A binder for this secoisolariciresinol dehydrogenase-like protein from rosids has two kinds of chemistry to satisfy. The site offers strands whose backbone needs hydrogen-bond partners, and around them helices and loops whose greasy side chains need cover, with charged groups scattered among them. Regard every structure and binding effect here as a computed prediction, with nothing measured.

The target sequence: MIMLEGKVAIITGGASGVGESTGRLFIRHDAKVIIADIQDTLGLALCEELGSDQDNLSYVHCDVTQEPDVQNVVDTAISRAMIPARRGCILFTASVYSVTSGNLSYPYTTSKHAVVGLAKNLSVELGQNGIRVNYVSPFMMATPLNMKCTGMERKRVVEVASMAAVLKGTVLEPEDVADAALYLASDESKYVNGVNLVVDGGYSVTNPTLPTVLRSYMSDQ

The starting minibinder, 88 residues long: GKTLKELKAARANGDVGDVEPVIVSNDPDENADDDDDKTPAEVIAAANANAAATIRIIILFLEVEFGDDPDDPTLIYLKKLLKSLESA

A model of the two together, with the target as the first chain:
Amino acid sequence: MIMLEGKVAIITGGASGVGESTGRLFIRHDAKVIIADIQDTLGLALCEELGSDQDNLSYVHCDVTQEPDVQNVVDTAISRAMIPARRGCILFTASVYSVTSGNLSYPYTTSKHAVVGLAKNLSVELGQNGIRVNYVSPFMMATPLNMKCTGMERKRVVEVASMAAVLKGTVLEPEDVADAALYLASDESKYVNGVNLVVDGGYSVTNPTLPTVLRSYMSDQ
Amino acid sequence: GKTLKELKAARANGDVGDVEPVIVSNDPDENADDDDDKTPAEVIAAANANAAATIRIIILFLEVEFGDDPDDPTLIYLKKLLKSLESA
Repeated sequence: MIMLEGKVAIITGGASGVGESTGRLFIRHDAKVIIADIQDTLGLALCEELGSDQDNLSYVHCDVTQEPDVQNVVDTAISRAMIPARRGCILFTASVYSVTSGNLSYPYTTSKHAVVGLAKNLSVELGQNGIRVNYVSPFMMATPLNMKCTGMERKRVVEVASMAAVLKGTVLEPEDVADAALYLASDESKYVNGVNLVVDGGYSVTNPTLPTVLRSYMSDQ
Repeated sequence: GKTLKELKAARANGDVGDVEPVIVSNDPDENADDDDDKTPAEVIAAANANAAATIRIIILFLEVEFGDDPDDPTLIYLKKLLKSLESA
């Protein structure tokens, strides 16, 4: 069983969506977790739900554009038994739009491709210090961001994702992405560095249009 | 949960592995409060800011361990990268 005992996880964007699911899973696997977000109500509620009277979970208000907020996140980690070491790992949440063209706005797709480039460069440089850098690229799922961006309610997002999916019979959920994060954060992945772990049920492997069109013509005989 | 002192002692004795940071960087654009009116430049700026925050966290952790060593090649690299991201 993968465990994160002895690790302190700082999760930016951790009050909702994939970040929230990752924090919940990491706590169950014995990590100490700091949730860094601007959504104070959600972040504090998460801490209350998961047992704020333990030393293993904190919420810190952090606007990532504000250096003092970022410093406060680090200070909090240290005060909660962080032991500095030249080891660790970084996990970026990218998107399938880091691998393929997207149906979202072009700036989103551009930014997700840029994350891949950054993660590759960091993995090589930080690897010299025993710091691994990986990224997870998920398929469409019903997160608050996706519902807001598409204007679709949760049910419709699930229906669209199911129709577009290669892998049938299941739907991607934030918890599935958290499972990928758990592996990449763990010692079980100690030699995994610079990898885009695509969690998309095969969506980015190929365009199914050609097989569909070929089948249509072959059935005319 | 073990205290910091107990963890350091256990690590020195070889009873546990190193205590290490895990940074999980979620793009702020995935938060529920994001505005769908963002311009292309604003989306790129938000991604750069998130990357910069992640790198700043790493720098701060390394400085706790080593101090602010001006000759550390990893700190030099990270600080140059951070400057580049903040000026983009």

Binder residues 20 to 26 form a strand that pairs with the target's backbone along G6 to T12 and C89 to T93. The binder's second helix lies across hydrophobic target residues such as V70, V74 and I90, while its first and third helices reach the target's I83 and L118, respectively. Each mutant is built on the running best, and its changes are kept only if it is predicted to bind better.

We begin with D34->L/D72->E/L81->M. The loop residue D34 grazes the target's K148, D72 has no lasting contact, and L81 in the third helix rests on target L118. Predicted affinity turns out about the same. M81 also reaches target L122, but the two loop positions remain peripheral, which may be why so little changes.

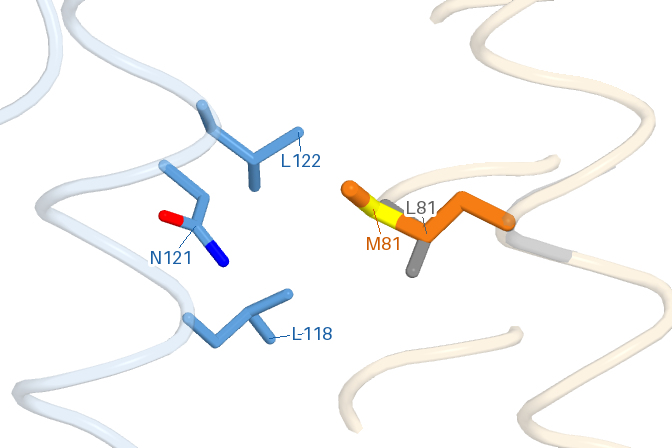
L81->M beside target L118, N121 and L122, with the old side chain in gray, the new one in orange and target residues in blue. The close-ups each come from a single predicted structure, whose polar contacts are dashed; some don't hold up in repeat predictions, and the text doesn't count them.

V43->I enlarges a second-helix residue that sits against the target's P107. The change leaves modeled binding essentially as is. Isoleucine meets the same proline, so its extra carbon apparently finds little more to cover.

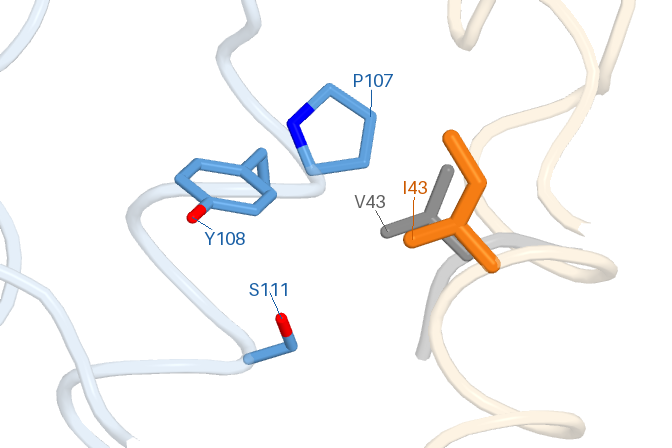
V43->I with target P107, Y108 and S111.

In V19->A/E65->W, the valine just before the binder's strand touches target I83, and the glutamate late in the second helix touches target A85. Adding these changes should make binding tighter, and both are carried forward. A19 meets target M82 and hydrogen-bonds, backbone to backbone, with I83 and A85, while W65 and binder L7 settle against I83. A smaller residue may let the backbones approach, and an indole may suit this nonpolar loop better than a carboxylate, but the effects cannot be separated.

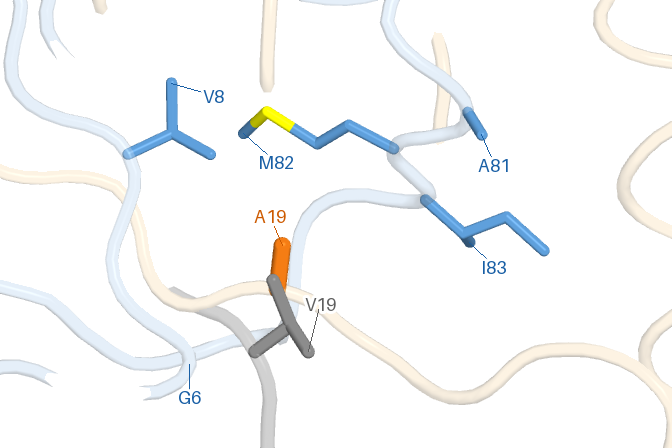
V19->A near target V8, A81, M82 and I83.

V22->I/L62->F pairs a strand residue lying against target K7, A9 and C89 with a second-helix leucine that has no regular partner. This mutant is a comparable predicted hit to the running best. I22 adds target L4 and A185, and F62 reaches N129. Binder V24 loses target F26, however, so gains and losses may cancel.

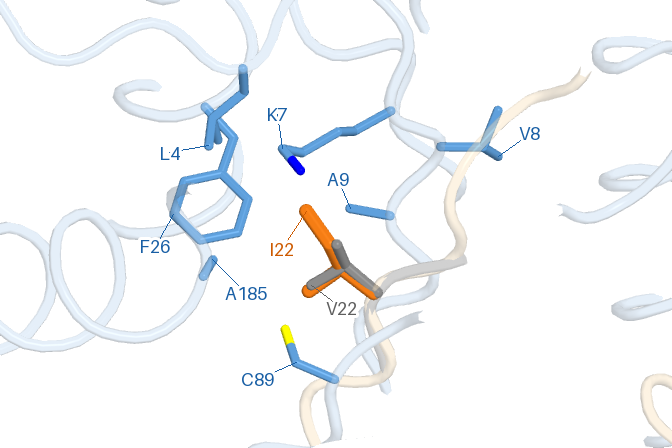
V22->I among target L4, K7, A9, C89 and A185.

D27->K/I55->A alters the aspartate just after the strand, salt-bridged to target K112, and a second-helix isoleucine that brushes target L118. Computed affinity falls sharply. Neither new residue holds a contact, and binder L81 slips off L118. Placing lysine near lysine could be repulsive, and alanine could hollow out the helix packing; either or both may be responsible.

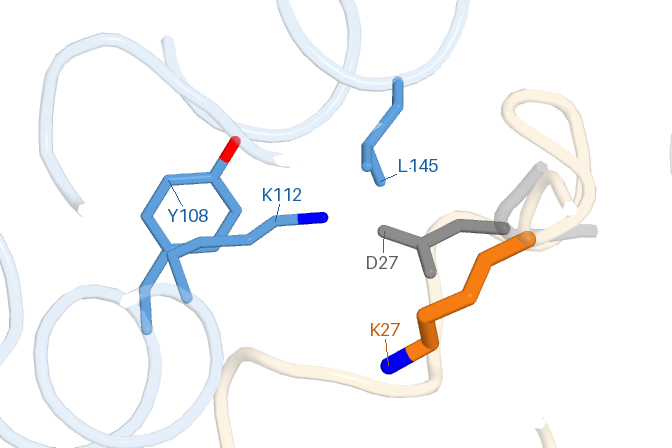
D27->K with target Y108, K112 and L145.

P40->Y replaces a proline early in the second helix that leans on target P107. Binding in the model stays about where it was. Tyrosine spreads over target Y106, P107 and T110 and hydrogen-bonds to T110, while binder V64 loses target I78. A richer local contact need not improve the whole interface.

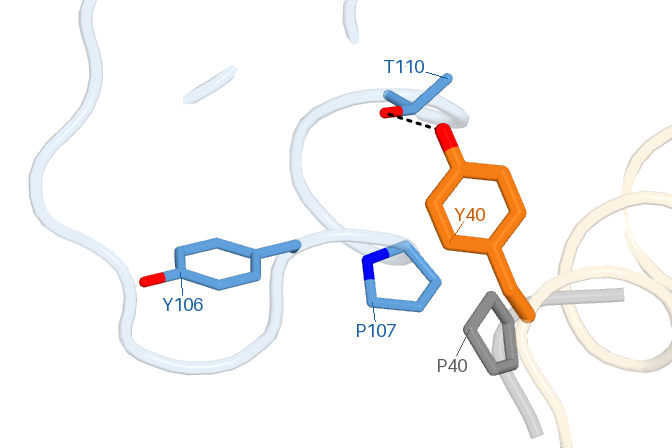
P40->Y with target Y106, P107 and T110.

In I23->M/A51->F/I58->V, the strand's I23 and the second helix's I58 both contact target I90, and A51 only skims target L118. Together these changes should weaken binding. Yet M23 adds target I10, F51 reaches F92, A114 and L118, and V58 keeps I90. The contacts do not explain the decline.

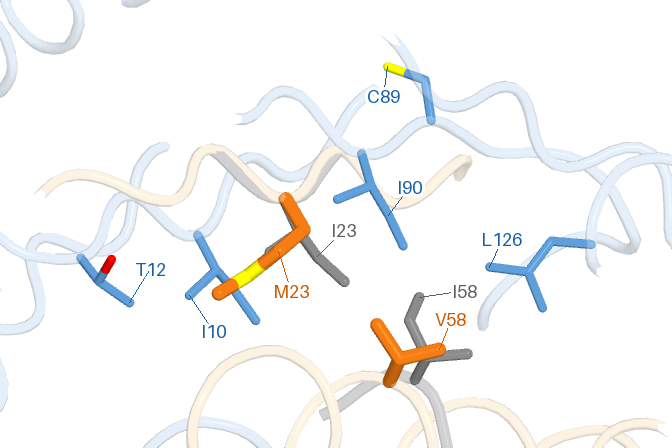
I23->M and I58->V around target I10, I90 and L126.

D27->L/A47->Y changes the partner of target K112 and a second-helix alanine in faint contact with target S111. The binder comes out as a similar predicted hit to the running best. L27 forfeits the salt bridge, while Y47 covers target S111, A114 and V115 and hydrogen-bonds to the A114 backbone. Either the bridge is dispensable or the tyrosine compensates.

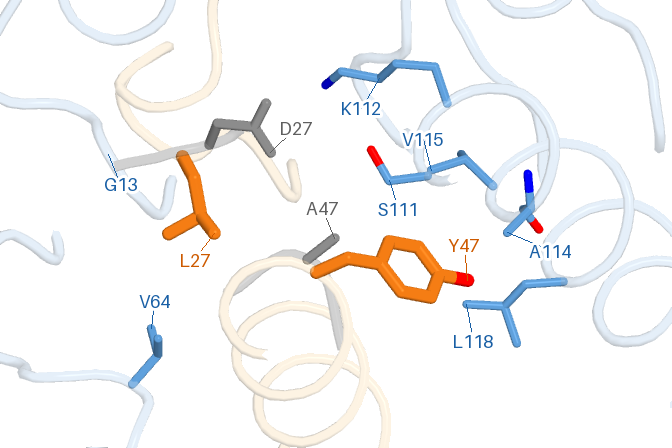
D27->L and A47->Y with target S111, K112, A114 and V115.

A19->I/N26->F/T74->V involves the alanine beside the target's M82 loop and two polar residues: N26, which ends the strand and hydrogen-bonds to target T12 and T93, and third-helix T74, bonded to target N129. Predicted affinity is lower. F26 finds target I11, V18 and T22 but keeps only its backbone bond to T12. V74 loses its hydrogen bond, and I19 loses the backbone link to target I83. The added grease probably fails to repay these losses, though no single change can be blamed.

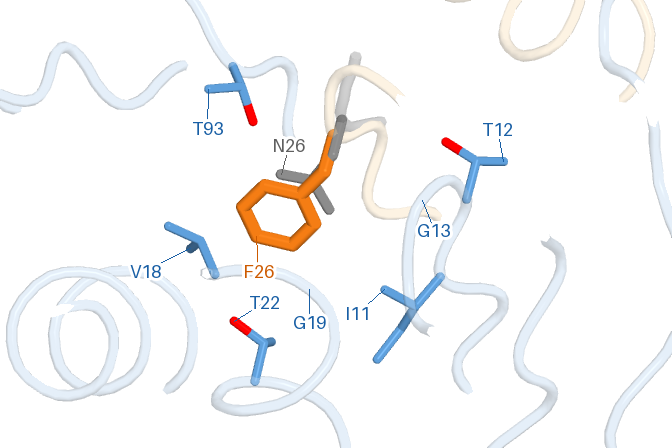
N26->F among target I11, T12, V18, T22 and T93.

I23->M on its own tests the strand residue that touches target I90 and pairs with the C89 and L91 backbone. It weakens computed binding. The pairing survives and methionine again adds target I10, so the likely cost lies in the side chain itself: beta-branched isoleucine favors a strand, whereas flexible methionine has more freedom to lose. This change could account for the earlier triple mutant's decline.

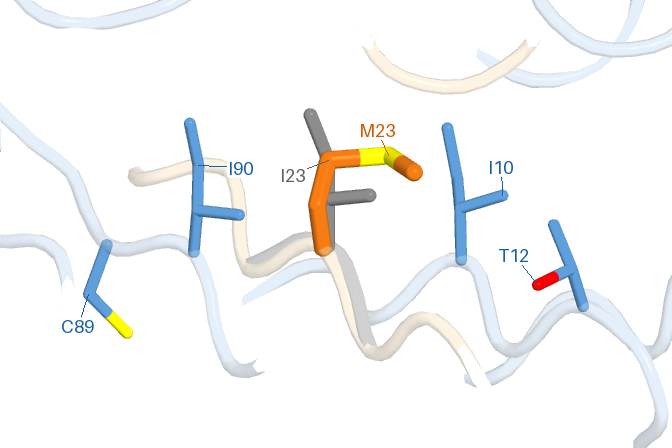
I23->M with target I10, T12, C89 and I90.

V22->I, also alone, revisits the valine against target K7, A9 and C89. It should make binding little different. Isoleucine keeps the backbone bonds and adds target A185. Both residues are beta-branched, which plausibly makes them interchangeable here.

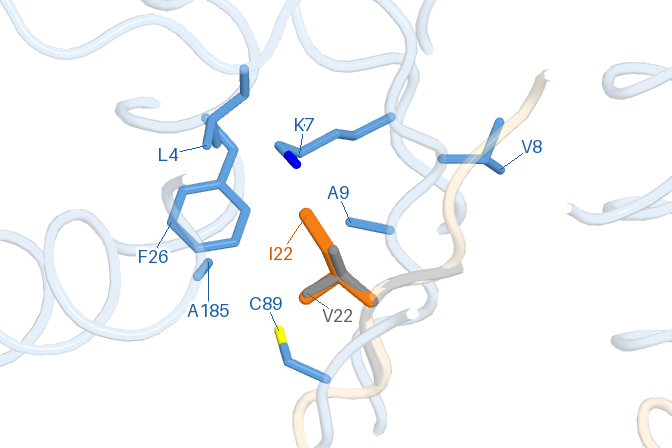
V22->I with target K7, A9, C89 and A185.

A19->S/D27->E/E30->R changes three loop residues: A19 beside target M82, D27 bridged to target K112, and E30, which has no persistent partner. This is a comparable hit by prediction. Serine loses M82 but keeps both backbone links, suggesting that smallness matters at 19. E27 and R30 make only glancing contacts. The salt bridge again disappears without a net penalty, so its loss alone seems unlikely to explain the sharp fall with D27->K/I55->A.

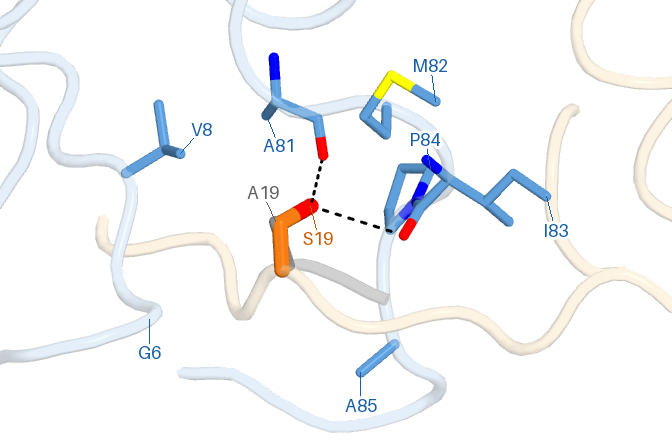
A19->S near target M82, I83, P84 and A85.

In D29->E/D34->Q/F66->V, the loop aspartates touch target L145 and, lightly, K148, while F66 closes the second helix against target R86. Expected affinity is about unchanged. E29 shifts to target Q39, Q34 meets C149, and V66 nearly lets go of R86. These outlying contacts appear exchangeable.

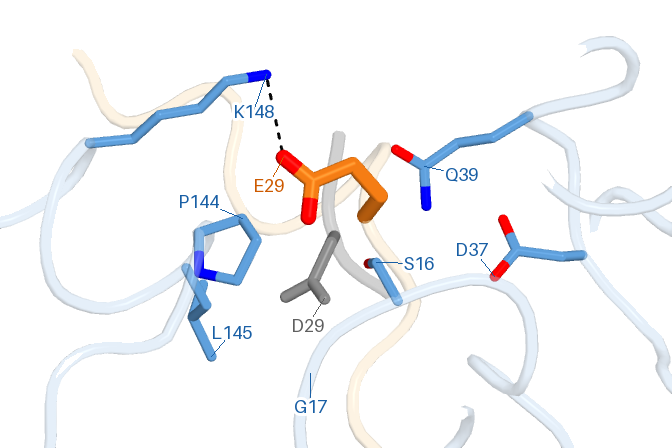
D29->E with target Q39, P144, L145 and K148.

N50->W replaces a second-helix asparagine that hydrogen-bonds to target T12. The change strengthens predicted binding and joins the running best. Tryptophan lies against target V115, and binder E30 gains a hydrogen bond to target Y108 and a salt bridge to K112, although binder V24 loses a bond to T12. Covering nonpolar surface, perhaps helped by the repositioned loop, seems to outweigh the lost polar contacts.

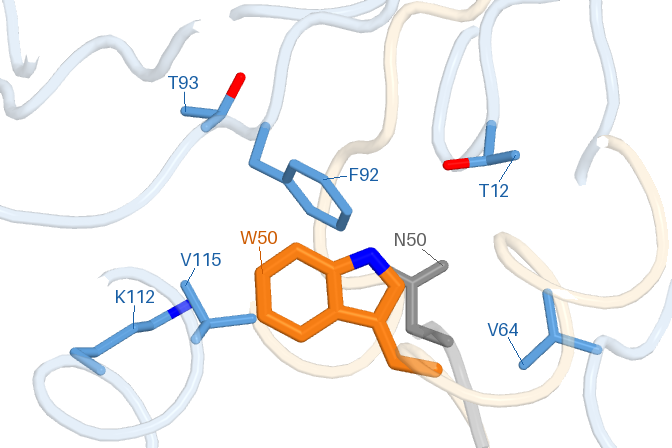
N50->W among target T12, V64, F92, K112 and V115.

K2->P/R11->Y/L62->F changes an N-terminal lysine that brushes target S79, a first-helix arginine on target I83, and the leucine now loosely touching target L126 and I131. These should tighten binding, and all are kept. P2 meets target M82, Y11 spans I83 and R86 and hydrogen-bonds to the P84 backbone, and F62 nestles against L126, N129 and I131. Tyrosine may be a better neighbor for the target's arginine than another positive charge. L62->F brought no net gain alongside V22->I, so its share is uncertain.

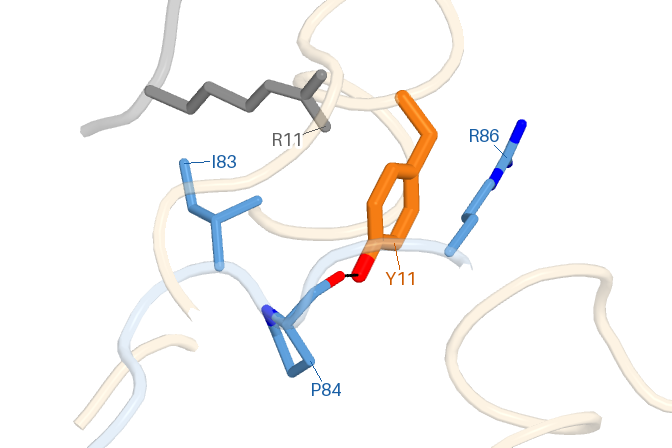
R11->Y with target I83, P84 and R86, the old binder overlaid on the new pose.

V64->A/W65->K changes a valine on target I78 and the tryptophan that by now contacts target A85, R86 and I131 and hydrogen-bonds to that loop's backbone. The mutant is a far weaker predicted hit than the running best. Both new residues make only slight contact, and binder P2, L7 and Y11 each lose a loop contact. The indole may organize this corner, where lysine would face target R86 and R87, but the trimmed valine could also contribute.

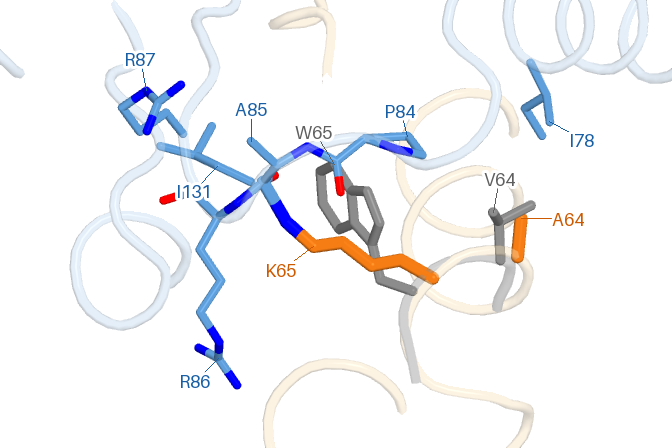
V64->A and W65->K with target I78, P84, A85, R86, R87 and I131.

In D15->V/L60->N/F66->Y, loop residue D15 touches target I83, second-helix L60 lies on target Q71 and V74, and F66 rests on target R86. Modeled affinity drops. V15 loses contact, N60 keeps only V74, Y66 retreats from R86, and binder Y11 loses its bond to target P84. Since a mutant containing F66->V held level, the polar amide against V74 and the disturbed loop are likelier causes.

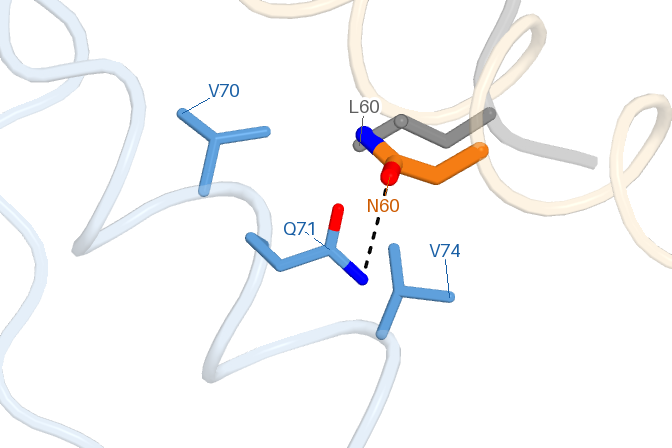
L60->N with target V70, Q71 and V74.

The best design overall carries K2->P/R11->Y/V19->A/N50->W/L62->F/E65->W and is predicted to bind far better than the start, with a confidently modeled interface.

Its sequence: GPTLKELKAAYANGDVGDAEPVIVSNDPDENADDDDDKTPAEVIAAANAWAAATIRIIILFFEVWFGDDPDDPTLIYLKKLLKSLESA

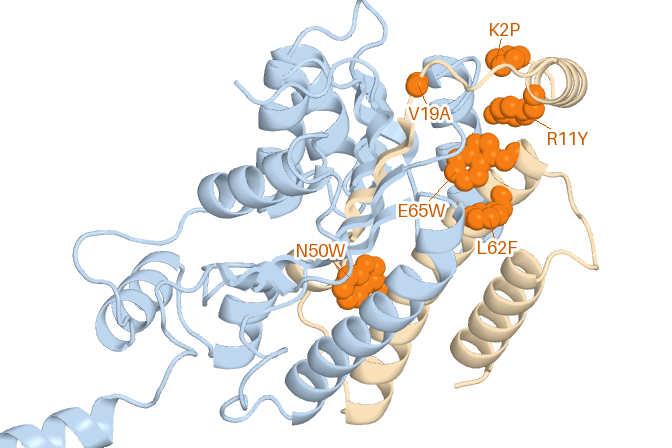
The final complex, with the target in pale blue, the binder in pale orange and side chains that differ from the start as orange spheres.

The predictions favor a binder whose strand, residues 20 to 26, stays paired with the target's backbone, with isoleucine at 23, valine or isoleucine at 22, and probably polar asparagine at 26. The second helix should present a hydrophobic face, including I57, I58, L60 and F61, with tryptophan at 50 against target V115, the one gain traced to a single change. Around the target's M82 to R86 loop, the models favor a small residue at 19 and aromatics at 11 and 65, with phenylalanine at 62 nearby, although these were introduced in combinations. Extra bulk at 40, 43 or 47 brings no evident benefit. Avoid methionine at 23, and be wary of changes seen in the weaker combinations: lysine at 27 or 65 near the target's positive charges, alanine at 55 or 64, and a polar residue at 60.